Target, a DUF6538 domain-containing protein from Paracoccaceae: MKPILRGTTYHLRKRVPQRYRPVEPRDTVWISLHTDSEKVAKAKAPAAWSELVEAWEAKLFGKEADAEQFFEAAK

Starting nanobody, numbered sequentially along its chain: QVQLQESGGGLVQAGSSLRLACAATGSVSNINYMGWYRQAPGKQRGMVAIISSKGVAKYADSVKGRFTISRDNAKNTVYLQMNSLKPEDTATYYCHAIGVSSEGGDGDIYEYWGQGTQVTVSS

Predicted structure:
């Protein structure tokens, strides 16, 4: 992963995977790595990405429960 | 590449218990979520339970209180303890995993599916 210096801190820029489009309206997200060191940013990037994917997956689970309720009502 | 192998399915009576296991093998670094889906004949595949790398679990309402998902990160294995089984739980149970990659095109995440294990609950 290539962190990007944005102002004084490094960020991770990620295109939103198609799986998470139902719960993420943005096309691209920026994740602050809270450091001005490229070395520290590179070390933090995998965990930061994994945490965002986990948050999206949790939201997707909640949306599928809502969708299940909608299907039953629409029958 | 990651392969998911399910085990523990079978034919049981209503009220019985089964324990499913799913082992991930191959290039298993960065497995993020693991979980179980199920599909009965003529129905859509539905989410049963998921568990994060930190051990946070979520369940479909239909299985809450009866099913417990757990995970052994050292073995890259997820388990589903299924208690108080009902005929409505009859389905093919699929292991599912989300992996994250360091770089790549639109494959910054990877989705993996097992081949499925049959659970049949008779009354």
């Amino acid at each position: 992963m290539k962190p990007i210096l944005r102002g004084t801190t490094y960020h991770l820029r990620k295109r939103v995977p198609q799986r998470y489009r139902p719960v993420e309206p943005r096309d691209t997200v920026w994740i602050s790595l809270h450091t001005d060191s490229e070395k520290v940013a590179k070390a933090k990037a995998p965990a930061a990405w994994s945490e965002l994917v986990e948050a999206w997956e949790a939201k997707l689970f909640g949306k599928e429960a809502d969708a299940e309720q909608f299907f039953e009502a629409a029958k | 590449q990651v392969q998911l192998q399910e085990s523990g399915g079978g034919l049981v009576q209503a009220g019985s218990s089964l324990r499913l296991a799913c082992a991930a093998t191959g290039s298993v670094s960065n497995i993020n979520y693991m979980g179980w889906y199920r599909q009965a004949p003529g129905k859509q595949r539905g989410m049963v339970a998921i568990i994060s790398s930190k051990g946070v679990a979520k369940y479909a309402d239909s299985v809450k209180g009866r099913f417990t998902i757990s995970r052994d990160n050292a073995k890259n294995t997820v388990y589903l303890q299924m208690n108080s089984l009902k005929p409505e739980d009859t389905a093919t149970y699929y292991c599912h995993a989300i992996g994250v990659s360091s770089e790549g095109g639109d494959g910054d995440i990877y989705e993996y599916w097992g081949q499925g294990t049959q659970v049949t609950v008779s009354s």

All structures and binding effects here are computed, and only experiments could confirm them.

Will V100T let the nanobody engage the target more strongly?

Prediction: No, about as strongly, so the starting sequence remains the working design. Threonine is close to valine in shape, and at this CDR3 position both rest against target Trp49 and Val53.

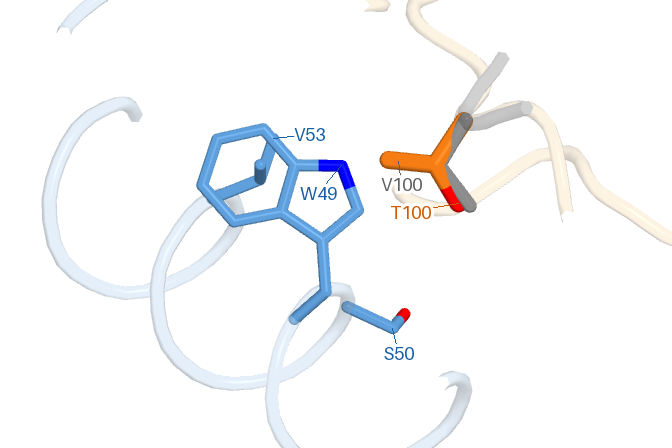
V100T beside target Trp49, Ser50 and Val53, with the old side chain gray, the new one orange and target residues blue. Here and below, any dashes link polar atoms that lie close in one sampled model; the discussion ignores those that don't recur across predictions.

Does Y33F make the nanobody less effective at binding?

Prediction: No, equally effective, and the mutant is set aside. Either CDR1 ring lies against target Glu54 and Glu57, suggesting that the hydroxyl is dispensable, although binder Ser53 loses a hydrogen bond to Glu54.

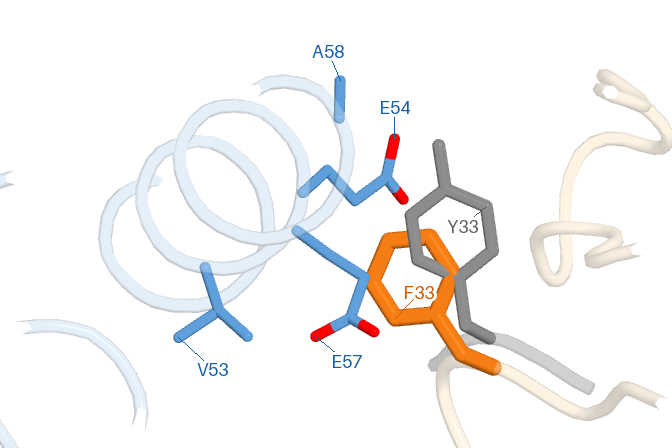
Y33F with target Val53, Glu54, Glu57 and Ala58.

If the working design acquires I98L/S101R, which way does binding move?

Prediction: Downward, most likely, so neither is kept. In CDR3, Ile98 leans on target Arg19, while Ser101 grazes target Met1 and Trp49. The mutant cannot be placed reliably, so contacts cannot tell us which replacement is responsible.

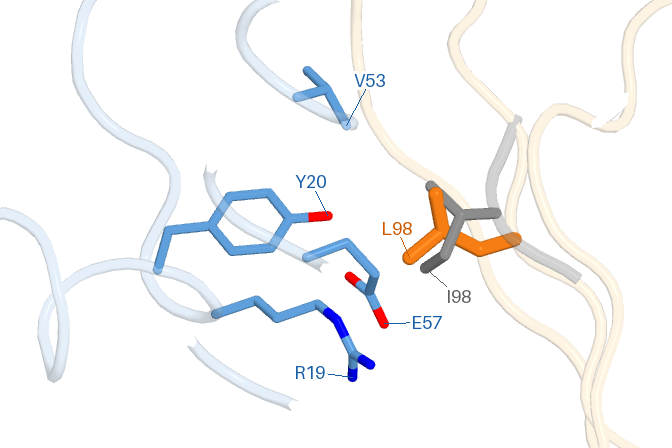
I98L with target Arg19, Tyr20, Val53 and Glu57.

Consider E103S. Does it raise, lower or preserve binding?

Prediction: Preserves it, and the working design stands. Glu103 in CDR3 has no consistent partner. Serine gains a hydrogen bond to target Met1, backbone to backbone, with no evident benefit.

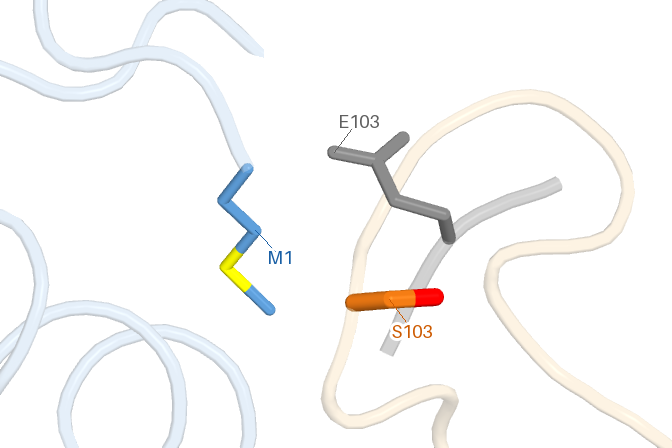
E103S near target Met1, with the old binder overlaid on the new pose.

Where does N32Y belong: stronger binder, weaker binder or no change?

Prediction: Weaker binder, so it is dropped. Asn32 in CDR1 hydrogen-bonds to target Ser50 and Glu54. A bulky ring may fit poorly against this helix, but the mutant's placement is too uncertain to tell.

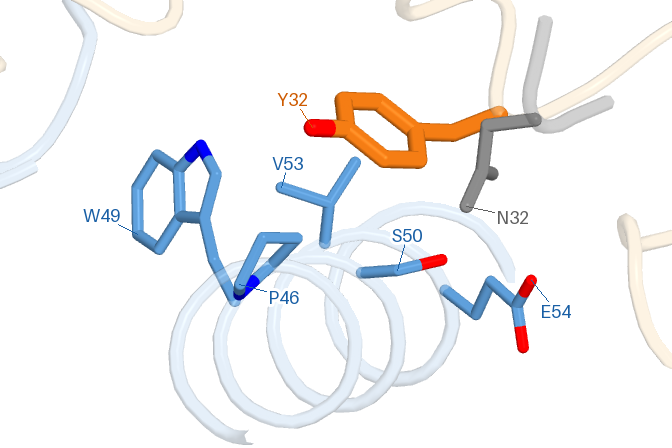
N32Y with target Pro46, Trp49, Ser50, Val53 and Glu54.

Will N32K/Y33F/I98L/S102A give the nanobody a firmer hold?

Prediction: No, about the same hold, and none is adopted. Lys32 gives up the hydrogen bonds to target Ser50 and Glu54, Leu98 only skims target Arg19, and Ala102 loses a backbone bond to target Met1. Phe33 keeps the ring's packing. The lost contacts may matter little, though combined replacements can mask one another.

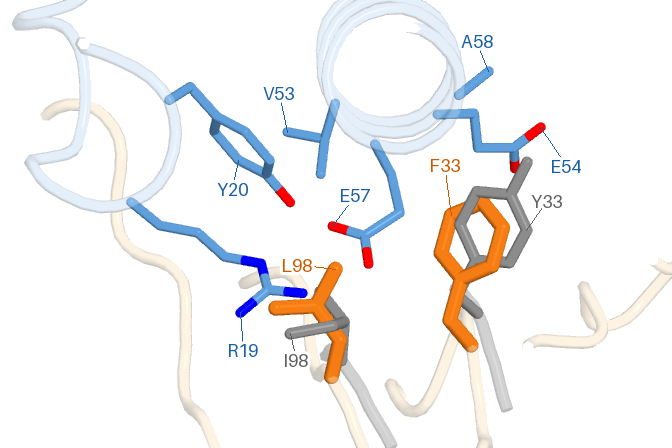
I98L/Y33F with target Arg19, Tyr20, Val53, Glu54, Glu57 and Ala58.

Does Y59L render the nanobody a less effective binder?

Prediction: No, more effective, and this mutant becomes the working design. Tyrosine and leucine at this CDR2 position both merely brush target Phe61, so the contacts leave the gain unexplained.

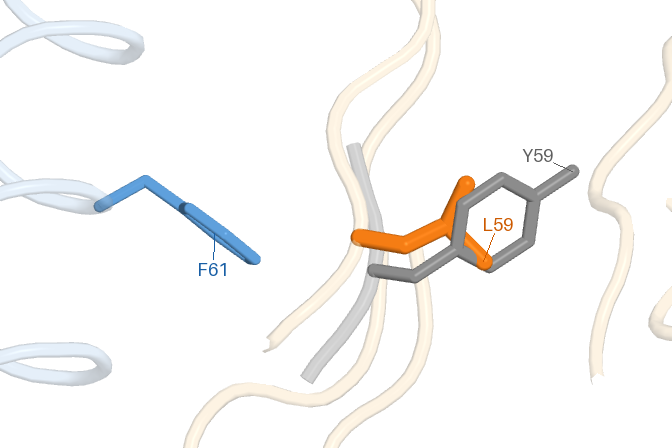
Y59L beside target Phe61.

Suppose the working design takes on L59F. Where does binding go?

Prediction: Probably down, so Leu59 stays. Phenylalanine also just brushes target Phe61, and binder Met47 gains contact with target Glu64. Neither observation explains why leucine is preferred to both aromatic residues.

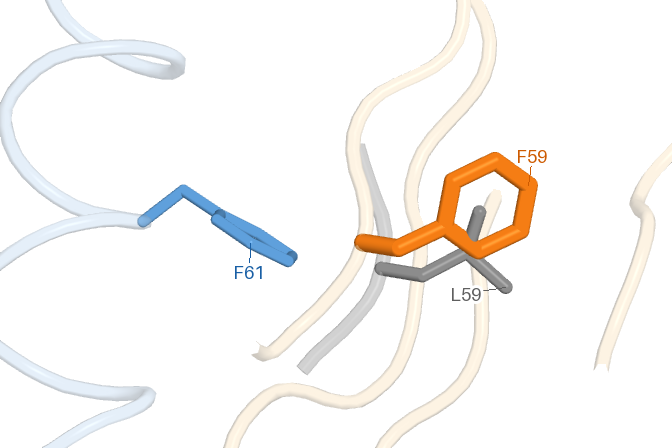
L59F beside target Phe61.

Take N32K/K58R/G107L/D108G. Is binding raised, lowered or preserved?

Prediction: Raised, and all four enter the working design. In CDR3, Gly107 and Asp108 hardly reach the target. Now Leu107 nestles among target Met1, Leu12, Ala45, Pro46 and Trp49, its backbone hydrogen-bonding to target Lys14, while the Gly108 backbone bonds to Trp49. Lys32 loses a hydrogen bond to target Ser50, and Arg58 keeps lysine's packing on target Ala58 and Phe61. Covering a hydrophobic patch with leucine plausibly drives the gain, but this mutant isolates no replacement.

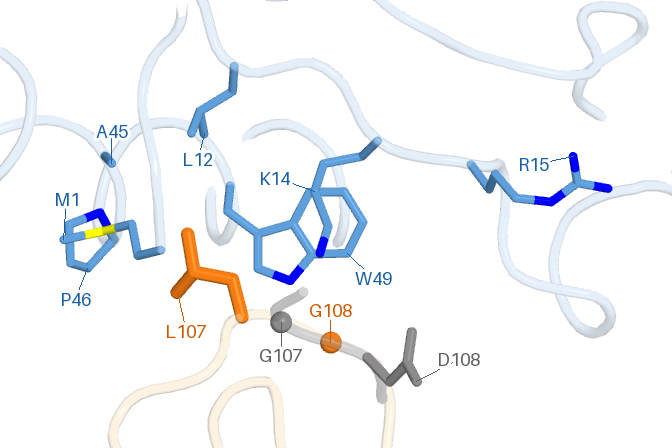
G107L/D108G with target Met1, Leu12, Lys14, Arg15, Ala45, Pro46 and Trp49.

How should E111D be classed: stronger binder, weaker binder or no change?

Prediction: Weaker binder, so Glu111 is retained. This CDR3 glutamate lies against target Arg19 and forms a salt bridge with it, whereas aspartate makes no lasting contact. The charge is the same, but a side chain one carbon shorter probably lacks the reach.

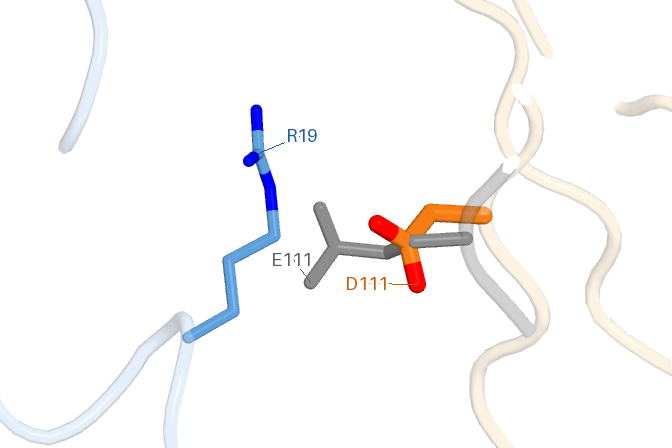
E111D beside target Arg19.

Will G108L let the nanobody bind more tightly?

Prediction: No, far less tightly, and it is discarded. The Gly108 backbone hydrogen-bonds to target Trp49, while the mutant has no dependable bound arrangement. The loop may need glycine's small size or backbone freedom to sit so close.

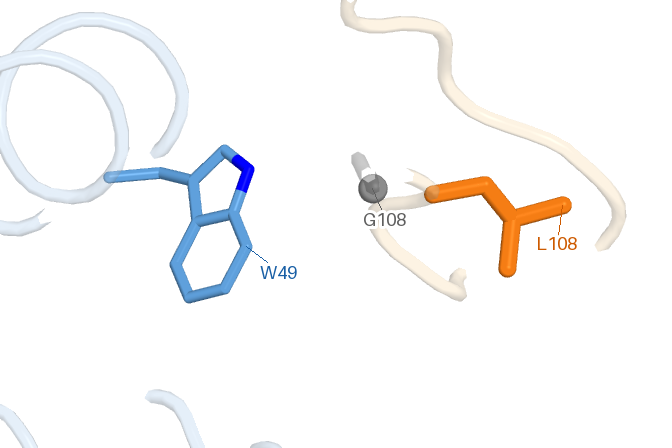
G108L near target Trp49, with the mutant overlaid on the earlier pose.

Does V100T make the current working design less effective at binding?

Prediction: No, more effective, and it is carried forward. Thr100 keeps valine's contact with target Val53, adding a hydrogen bond to target Ser50 and a backbone bond to target Trp49. The same replacement is neutral in the starting sequence, so the altered CDR3 may position it differently.

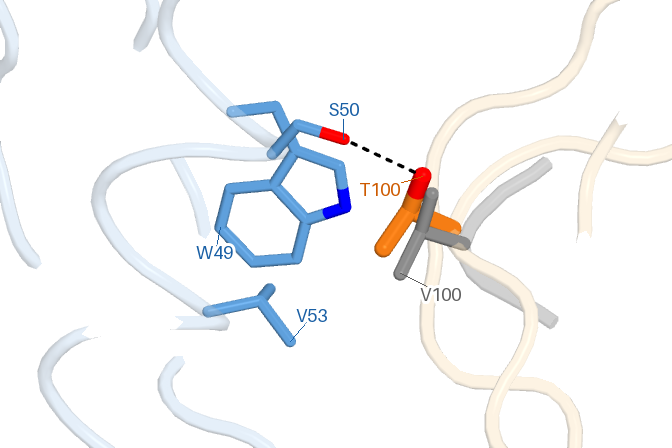
V100T with target Trp49, Ser50 and Val53.

If Y33F/I109V is added, in which direction does binding shift?

Prediction: Upward, most likely, and both are kept. Phe33 loses a hydrogen bond to the backbone of target Glu54 but still lies against Glu54 and Glu57. Val109 in CDR3 retains target Pro17, Tyr20 and Val53 while letting go of Trp49. Its smaller size may ease the loop's fit, but Y33F is neutral alone only in an earlier background, so the credit stays with the pair.

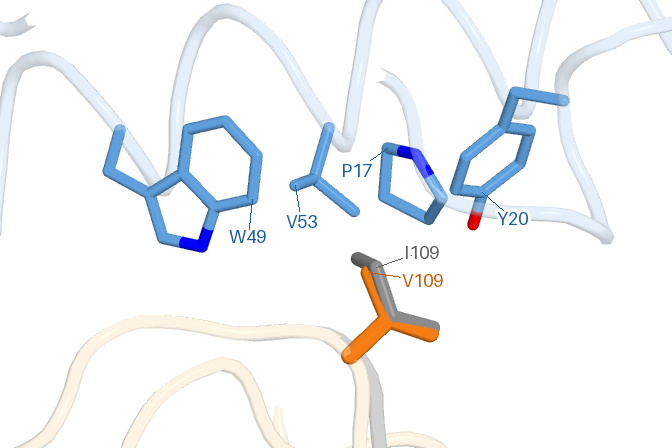
I109V with target Pro17, Tyr20, Trp49 and Val53.

Consider R58L. Does binding rise, fall or hold?

Prediction: It holds, and Arg58 stays. Both side chains at this CDR2 position meet target Ala58 and Phe61, suggesting that nonpolar contact matters more here than positive charge.

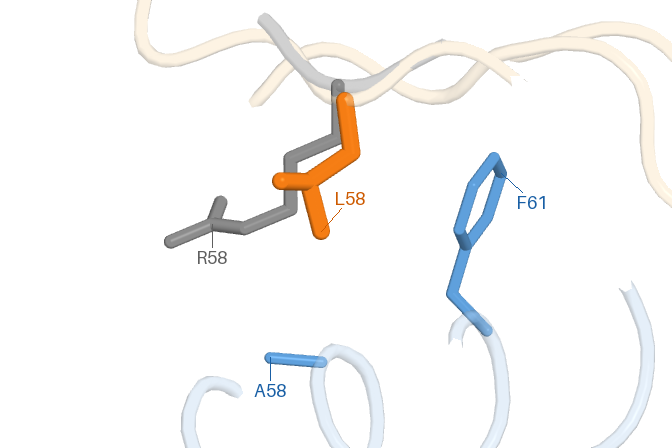
R58L near target Ala58 and Phe61, with the old binder overlaid on the new pose.

Which bin fits F33G/I98V/L107I/G108L: stronger binder, weaker binder or no change?

Prediction: Much weaker binder, and it is rejected. The nanobody docks differently. Gly33 has no ring to lay against target Glu54 and Glu57, and Ile107 and Leu108 only graze target Met1, though Val98 still meets target Arg19. G108L is a likely contributor, given its effect alone, but the others may add to the loss.

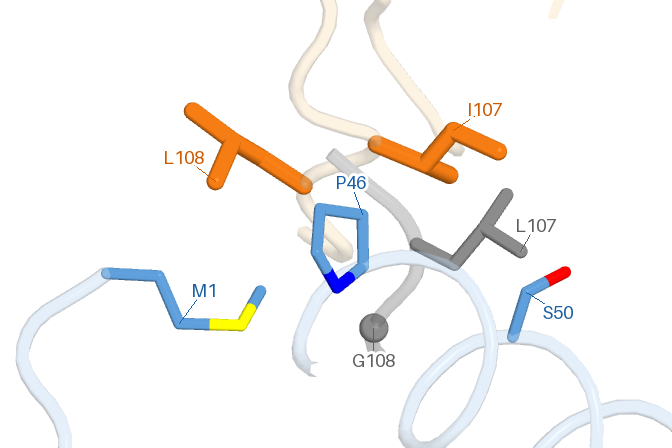
L107I/G108L near target Met1, Pro46 and Ser50, with the old binder overlaid on the new pose.

Will S52N strengthen engagement with the target?

Prediction: No, it stays about the same, and Ser52 remains. In CDR2, asparagine turns a glancing contact with target Glu54 into a hydrogen bond, which may only repay the cost of displacing water.

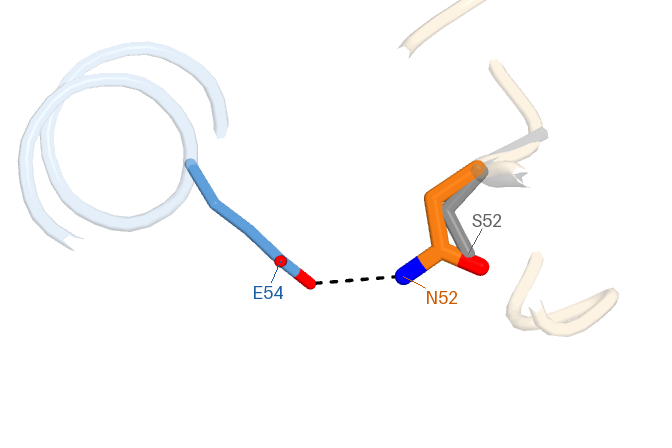
S52N near target Glu54, with the old binder overlaid on the new pose.

Does R58E leave the nanobody less able to bind?

Prediction: No, equally able, so the working design is unchanged. Glutamate keeps contact with target Phe61 but loses target Ala58. Binder Asp61 and Ser62 gain hydrogen bonds to target Asp66, which may compensate.

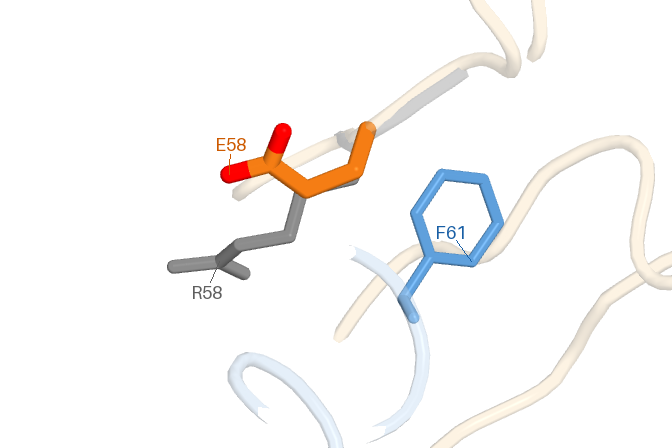
R58E near target Phe61, with the old binder overlaid on the new pose.

Were the working design to acquire I98L/S102A/L107G/G108D, which way would binding move?

Prediction: Sharply downward, most likely, so it is not adopted. Leu98 still meets target Arg19, and binder position 102 has no stable partner before or after. Restoring Gly107 and Asp108 removes the packing against target Met1, Ala45, Pro46 and Trp49 and the backbone bonds to Lys14 and Trp49. Binder Thr100 also loses its bond to Trp49. These losses point to the two reversions as the probable cause.

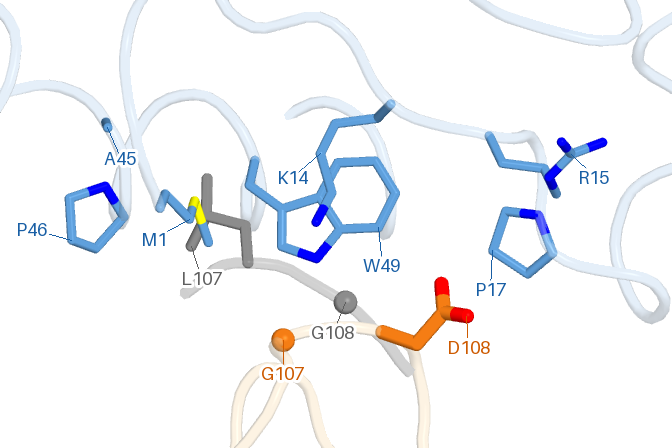
L107G/G108D with target Met1, Lys14, Arg15, Pro17, Ala45, Pro46 and Trp49.

The best design overall carries N32K/Y33F/K58R/Y59L/V100T/G107L/D108G/I109V. Its interface is modelled with confidence, and it is predicted to bind far better than the starting nanobody.

Its sequence: QVQLQESGGGLVQAGSSLRLACAATGSVSNIKFMGWYRQAPGKQRGMVAIISSKGVARLADSVKGRFTISRDNAKNTVYLQMNSLKPEDTATYYCHAIGTSSEGGDLGVYEYWGQGTQVTVSS

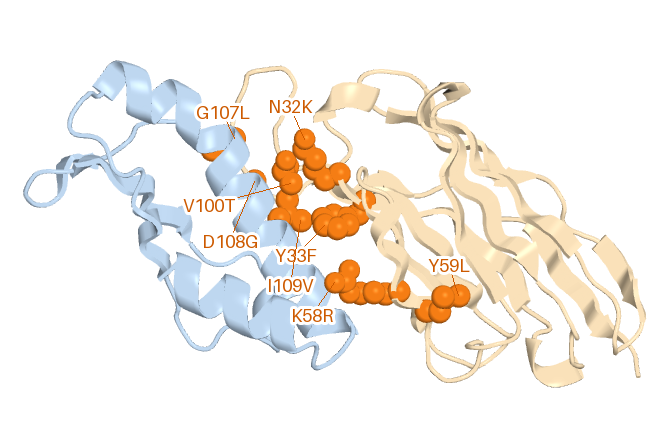
The final complex, with the target pale blue, the binder pale orange and side chains that differ from the start as orange spheres.

Against this target, the predictions favor a CDR3 that fits closely around target Trp49. That means leucine at binder position 107 for the hydrophobic patch, glycine at 108 for a close backbone approach and, with those in place, threonine at 100. A compact nonpolar residue at 109 meets target Pro17, Tyr20 and Val53.

They also favor the long acidic side chain of Glu111 opposite target Arg19, which binder Tyr37 and Ile98 contact too. An aromatic ring at binder position 33 lies along target Glu54 and Glu57, while binder Met47, Ile50 and Arg58 surround target Phe61. Binder position 58 accepts a positive, nonpolar or negative side chain, and 59 does best with leucine among those tried.

The predictions argue against tyrosine at binder position 32, an aromatic residue at 59, leucine at 108, a shorter acid at 111, and returning 107 and 108 to glycine and aspartate. An extra hydrogen bond at 52 or 103 is not expected to improve binding by itself.